# Shaping a minibinder against a plasmid stabilization protein

A valine near the target's N-terminus is this site's most distinctive residue: its backbone hydrogen-bonds to a binder strand while binder side chains pack against it. The target is a Phyllobacteriaceae plasmid stabilization protein, possibly just one domain of it, and the binder has 73 residues. All structures here are modeled, so every effect on binding is a prediction, not a measurement.

Target sequence: MLVVTPRAARDLDDIHSYIAHDDPSAANDVMRRLVKALKMIAERPAIGRQGATGARRHEWSVPGLPYLIPYRVEAERVIILRVFHTARLRPLDWS

Starting binder: EFFFEYSKKNGIFMIPMVDEEKGDGFLIFFASGKSRTVYADDPRYEIFSLFMKDNEKYKEKFKKAFEKFEKEQ

In silico complex, binder last:
């Protein structure tokens, strides 16, 4: 089972709103691709890179999109912690 | 399941959510660019949950309830 936290929900909302301001169709396409990535993580939690804090923390770089998804694996569920835009994590060399 | 797209043209999504205080719920994105959360204490939660389990059986009840929910903004 996969669930998102309130913080991850806010991240998803922020991403959608930011893009939708200029192009609602593009925002929906990005959301569709993010939702597919979440579904893949839920089905195969081991695909993400293990984080520095051990076997229960993982992160997945979404192919073809500038997003990083940290998540936690529990016995009964996968918990999506955040959805980061990778450009916000990098210095000024991104346009 | 855990994801639903009600209308590809409109891009509406429903994502399972858990809150430590409020319990189980859904995060719902509307084509307007807004989102709303529905928790288990909302009367509509049951039909949304049933639809996620069996889309075909509950499709018409869900559609009716979701359209009202969307308009309440």
């Amino acid at each position: 089972m996969l669930v998102v936290t309130p913080r991850a929900a806010r991240d998803l909302d922020d991403i959608h709103s930011y893009i939708a301001h200029d192009d609602p169709s593009a925002a929906n396409d990005v959301m569709r691709r993010l939702v597919k990535a979440l579904k893949m993580i839920a089905e195969r939690p081991a695909i993400g890179r293990q984080g520095a804090t051990g076997a229960r923390r993982h992160e997945w770089s979404v192919p073809g999109l500038p997003y990083l998804i940290p998540y936690r694996v529990e016995a009964e569920r996968v918990i999506i912690l955040r959805v980061f835009h990778t450009a916000r994590l990098r210095p000024l060399d991104w346009s | 399941e855990f994801f639903f797209e009600y209308s590809k043209k409109n891009g509406i999504f429903m994502i399972p959510m858990v809150d430590e205080e409020k319990g189980d719920g859904f995060l719902i994105f509307f084509a307007s660019g807004k989102s709303r959360t529905v928790y288990a204490d909302d009367p509509r939660y049951e039909i949304f949950s049933l639809f996620m389990k069996d889309n075909e059986k509950y499709k018409e009840k869900f559609k009716k309830a979701f359209e009202k929910f969307e308009k309440e903004q």

Each variant is built on and compared with the template, meaning the best design so far. Swaps are always in the binder.

## 1. F13H

F13, on the binder's first strand, packs against target helix residues M31, R32 and V35. With histidine there, the variant ranks lower and has no reliable pose. A smaller, more polar ring probably suits this greasy patch less well.

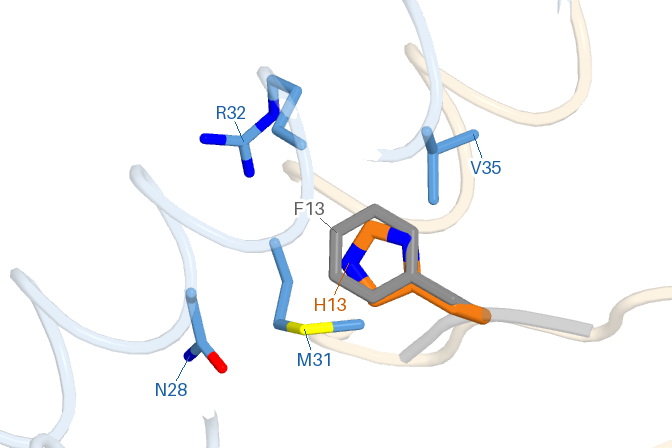
F13H overlaid on the template's pose near target N28, M31, R32 and V35, with the old side chain gray, the new one orange and target residues blue. These views use one predicted model apiece and draw its polar contacts as dashes; the discussion ignores those that don't recur across predictions.

## 2. D19E

D19, further along that strand, rests against target P6. Lengthening it to glutamate comes out behind in the prediction, and the pose becomes uncertain. The charge is unchanged, so the extra length may be the problem.

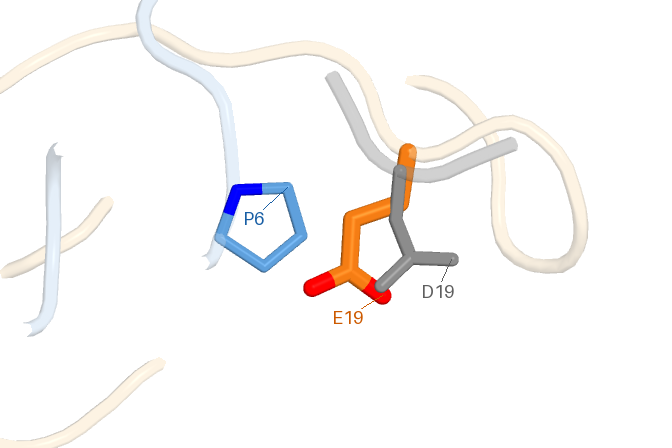
D19E overlaid on the template's pose beside target P6.

## 3. K8E

K8, in the first helix, only grazes target R32. The swap comes out ahead in the prediction and joins the template. E8 packs against R32, and replacing a positive charge with a negative one beside an arginine plausibly helps.

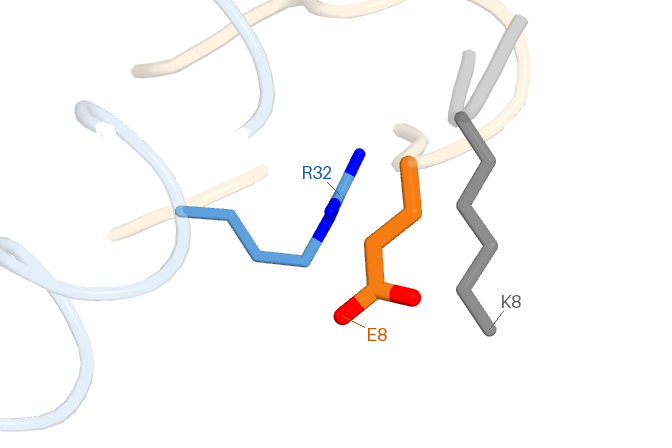
K8E beside target R32.

## 4. F4W and F29Y

Loop residue F4 has no lasting target contact, while F29, on the second strand, packs against target L12, D13, H16 and M31. The pair ranks lower. W4 finds no steady partner, and Y29 keeps the packing while adding hydrogen bonds to the backbone of target A9 and D13. Burying a hydroxyl may cost more than those bonds return, but either swap could be responsible.

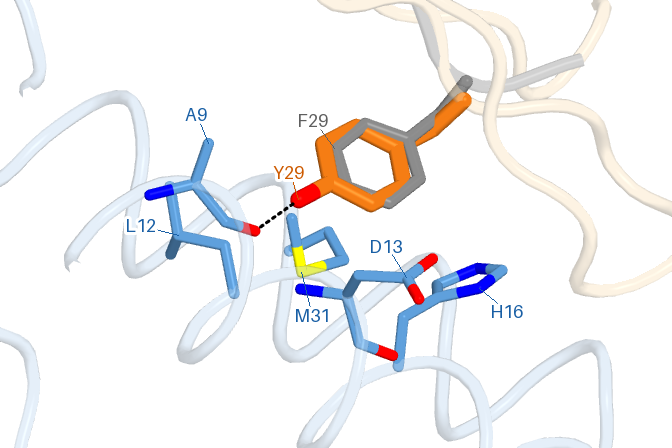
F29Y among target A9, L12, D13, H16 and M31.

## 5. M17V

M17, on the first strand, lies against target V4, P6 and A9. Valine comes out behind in the prediction, with no dependable placement. A short, branched side chain probably cannot span the surface that flexible methionine covers.

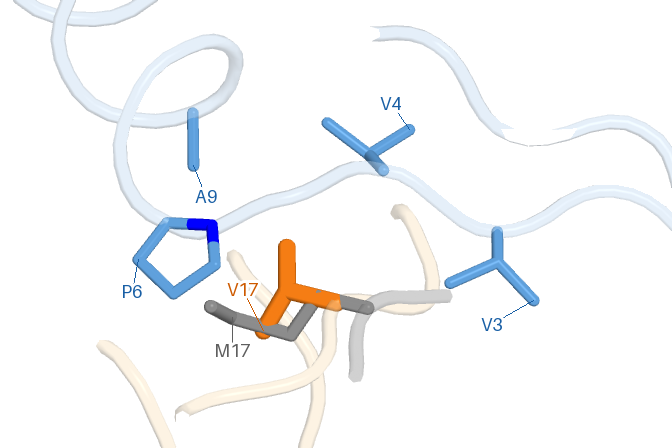
M17V near target V3, V4, P6 and A9.

## 6. F4D and M17Y

F4 has no stable partner, whereas M17 touches target V4, P6 and A9. This variant ranks far lower, and the complex cannot be modeled with confidence. Tyrosine may be too bulky and rigid for methionine's spot, though the new charge at position 4 could also contribute.

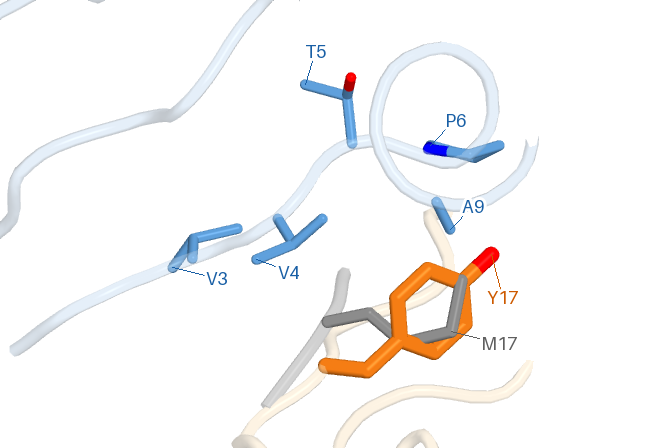
M17Y near target V3, V4, T5, P6 and A9.

## 7. S32N

Binder S32 sits in a loop without consistent target contact. The variant ranks about level with the template, which is retained. N32 makes no steady contact either, as might be expected of a polar exchange outside the interface.

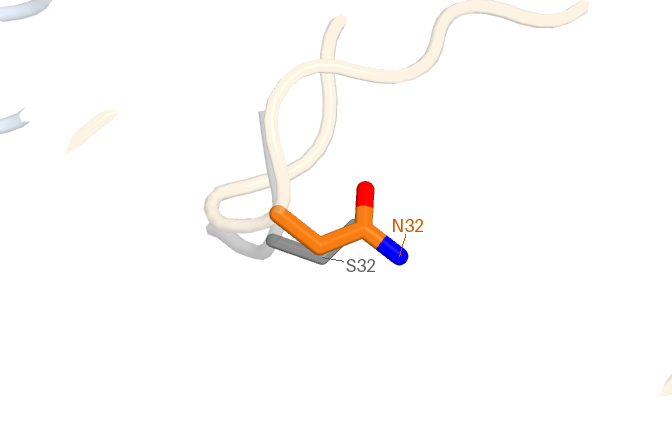
S32N, with no target residue close enough to draw.

## 8. D19Y and L27F

D19 touches target P6, and L27, on the second strand, packs against target A9. Together the swaps come out far behind in the prediction, leaving no trustworthy pose. Both add rings where the fit may already be snug, but their effects cannot be separated.

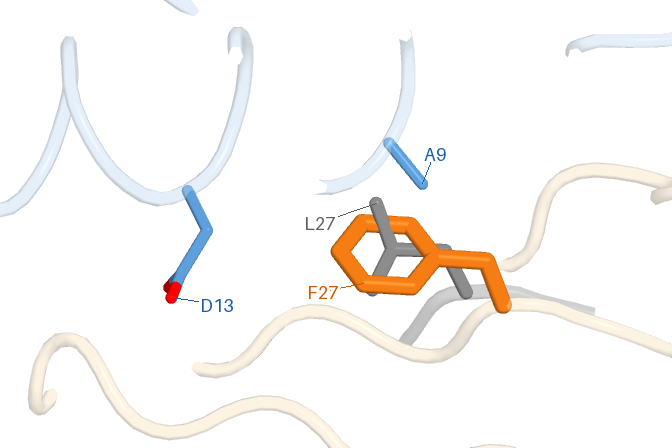
L27F near target A9 and D13.

## 9. I15T

I15, on the first strand, packs against target V4. Threonine ranks much lower, and the model cannot place the binder reliably. It keeps isoleucine's branching but is shorter and carries a hydroxyl, which suggests that this spot needs nonpolar bulk.

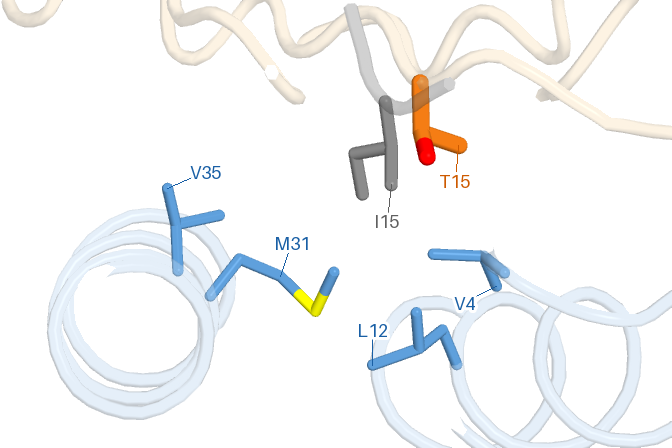
I15T near target V4, L12, M31 and V35.

## 10. F4Y and V18F

F4 makes no regular contact, while first-strand V18 packs on target V3 and pairs its backbone with target V4. The combination ranks higher, and both swaps enter the template. Y4 still lacks a steady partner, and F18 preserves the valine's contacts. The ring may cover V3 better, although neither swap is tested alone.

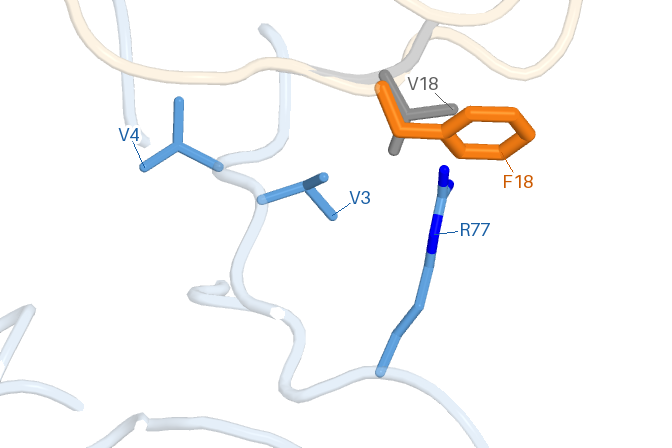
V18F near target V3, V4 and R77.

## 11. F18E

F18 now supplies the packing on target V3 and the backbone pairing with target V4. Glutamate comes out behind in the prediction. E18 keeps both and even adds a salt bridge to target R77. Nonpolar cover for V3 seems to be worth more than that charge pair.

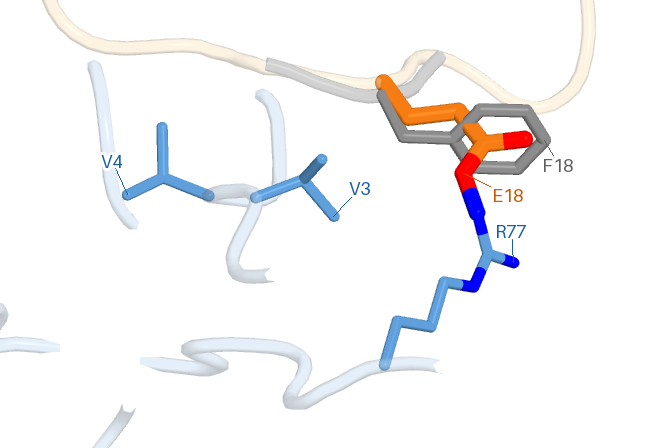
F18E near target V3, V4 and R77.

## 12. M17V and S32N

M17 covers target V4, P6 and A9, and binder S32 has no settled contact. The variant ranks far lower and yields no convincing pose. Given their earlier separate results, the shortened side chain at 17 is the likelier cause.

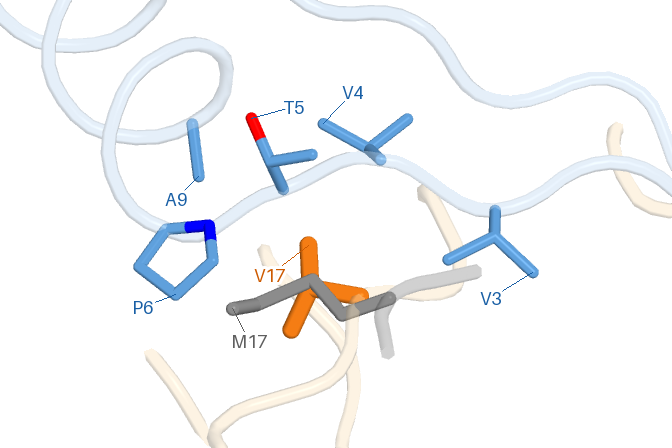
M17V near target V3, V4, T5, P6 and A9.

## 13. M17V

Here M17, still against target V4, P6 and A9, is changed alone on the current template. The result is far behind in the prediction, again without a reliable pose. Valine is thus enough for a large drop without S32N, probably because it lacks methionine's reach.

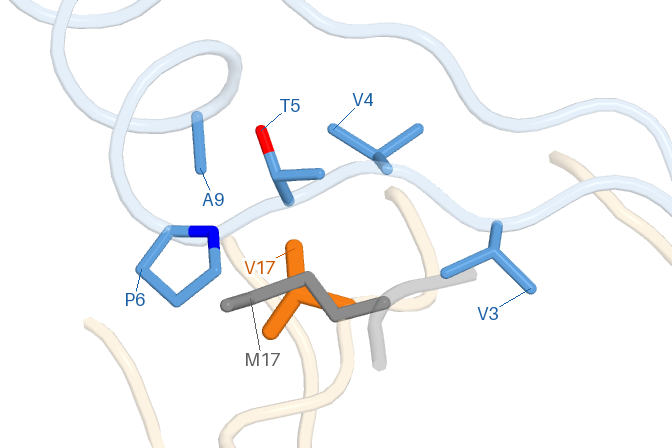
M17V alone, near target V3, V4, T5, P6 and A9.

## 14. F13L and L27Q

In this template, F13 packs on target M31 and R32, and L27 on target A9 and L12. The double swap ranks much lower, with the binder's position unresolved. Losing a ring and putting an amide against nonpolar residues could each weaken the predicted packing.

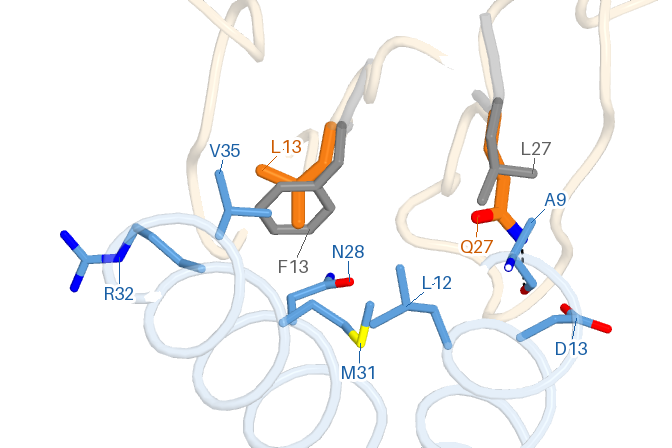
F13L and L27Q near target A9, L12, D13, N28, M31, R32 and V35.

## 15. M14L and S35T

M14, on the first strand, has no persistent target contact, and S35, on the third, hydrogen-bonds to target D13. This pair comes out ahead in the prediction and is carried forward. T35 keeps the bond and also packs against D13, while L14 gains no steady contact. Threonine's extra methyl may help, but so might leucine's effect within the binder.

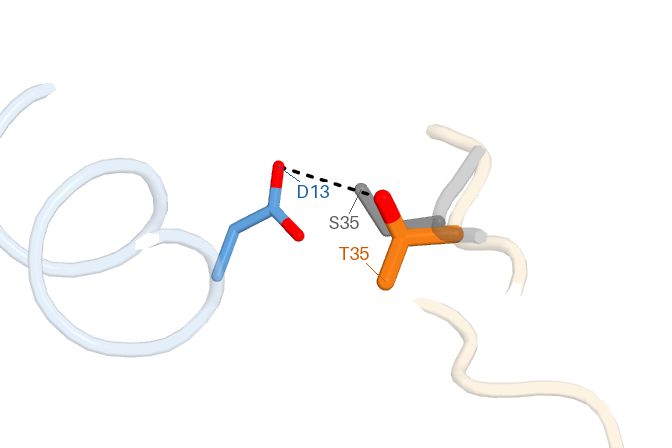
S35T beside target D13.

## 16. F18E and S32N

F18 packs on target V3 and pairs with target V4, while binder S32 remains without a partner. The variant ranks far lower. E18 retains those contacts and forms a salt bridge with target R77, but binder D24 loses its own bridge to that arginine. N32 gains no steady contact. The glutamate may merely displace an existing charge pair while giving up the ring, though a contribution from S32N cannot be excluded.

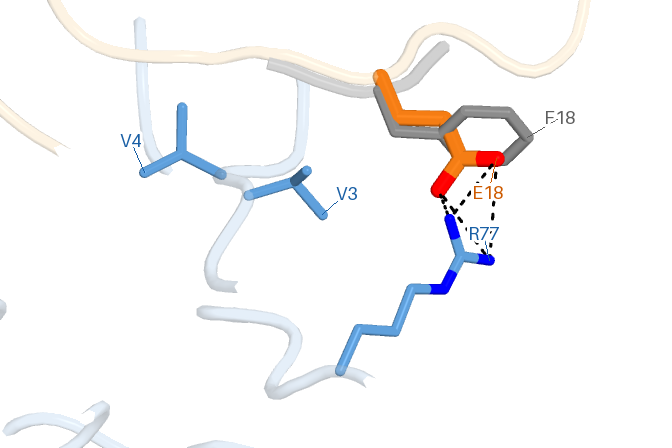
F18E beside target V3, V4 and R77.

## 17. F13S and M17S

F13 lies against target M31, R32 and V35, and M17 against target V4, P6 and A9. The serines come out well behind in the prediction, by a large margin, and no credible pose emerges. Such small, polar side chains presumably leave both patches uncovered.

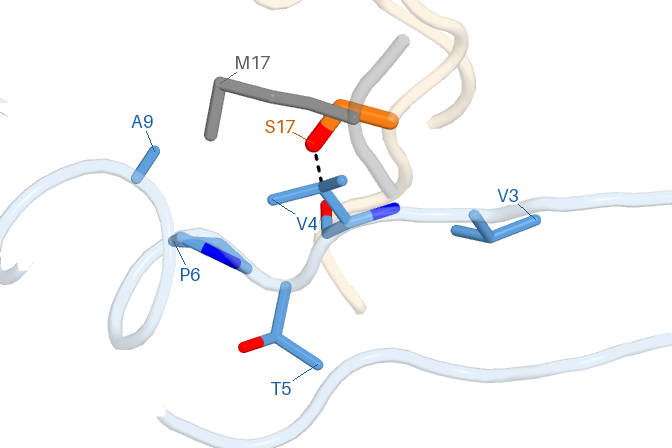
M17S near target V3, V4, T5, P6 and A9.

## 18. V38I

V38, on the third strand, has no sustained contact with the target. Isoleucine ranks higher and becomes part of the template. I38 makes no steady contact either, so the interface does not explain the gain.

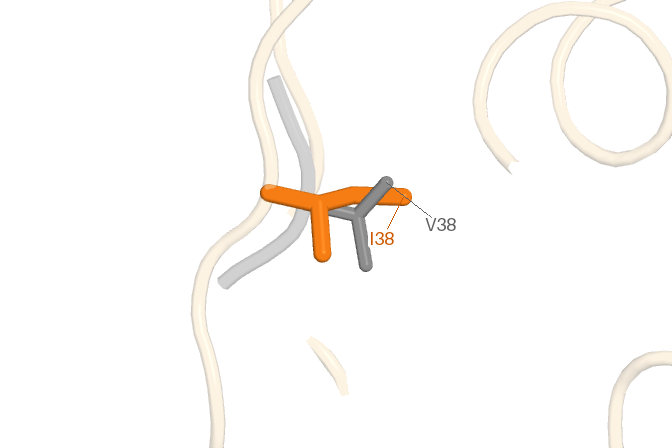
V38I, with no target residue near enough to show.

## 19. F13N and M17V

F13 now packs against target N28, M31 and R32, while M17 still meets target V4, P6 and A9. The variant falls far behind in the prediction and lacks a dependable pose. M17V has already caused a large drop alone, so asparagine's share is unknown.

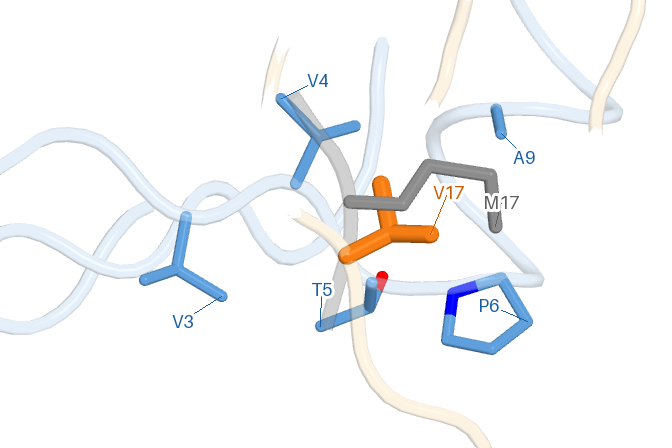
M17V next to target V3, V4, T5, P6 and A9.

## What this target wants

The best design overall is variant 18, carrying F4Y, K8E, M14L, V18F, S35T and V38I. It ranks far higher than the starting binder, and its interface is predicted with confidence.

Final binder: EFFYEYSEKNGIFLIPMFDEEKGDGFLIFFASGKTRTIYADDPRYEIFSLFMKDNEKYKEKFKKAFEKFEKEQ

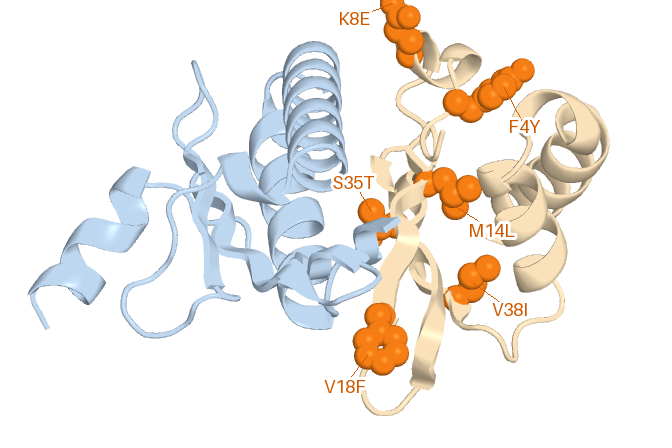
The final complex, with the target pale blue, the binder pale orange and side chains that differ from the start shown as orange spheres.

The predictions favor a binder strand whose backbone pairs with target V4 through positions 16 and 18, surrounded by well-fitted nonpolar side chains. That means isoleucine at 15 against V4, long and flexible methionine at 17 across V4, P6 and A9, and phenylalanine at 18 over V3 and R77. Against the target's helices, the favored design keeps F13 on N28, M31 and R32, L27 on A9 and L12, and F29 on L12, D13, H16 and M31. Binder F2 and F3, never varied, cover target K39, with F3 also reaching V35.

Among polar residues, the models favor glutamate at 8 beside target R32 and a short aspartate at 19 by target P6. The best design also pairs D24 with target R77 and T35 with target D13.

The predictions argue against shrinking the side chains at 13, 15 and 17 or making them polar, and against an acid at 18. Larger rings at 17, 19 and 27 also look unfavorable, though they appear only in paired swaps. An added hydrogen bond or salt bridge does not ensure a better predicted binder, particularly where nonpolar packing is given up for it.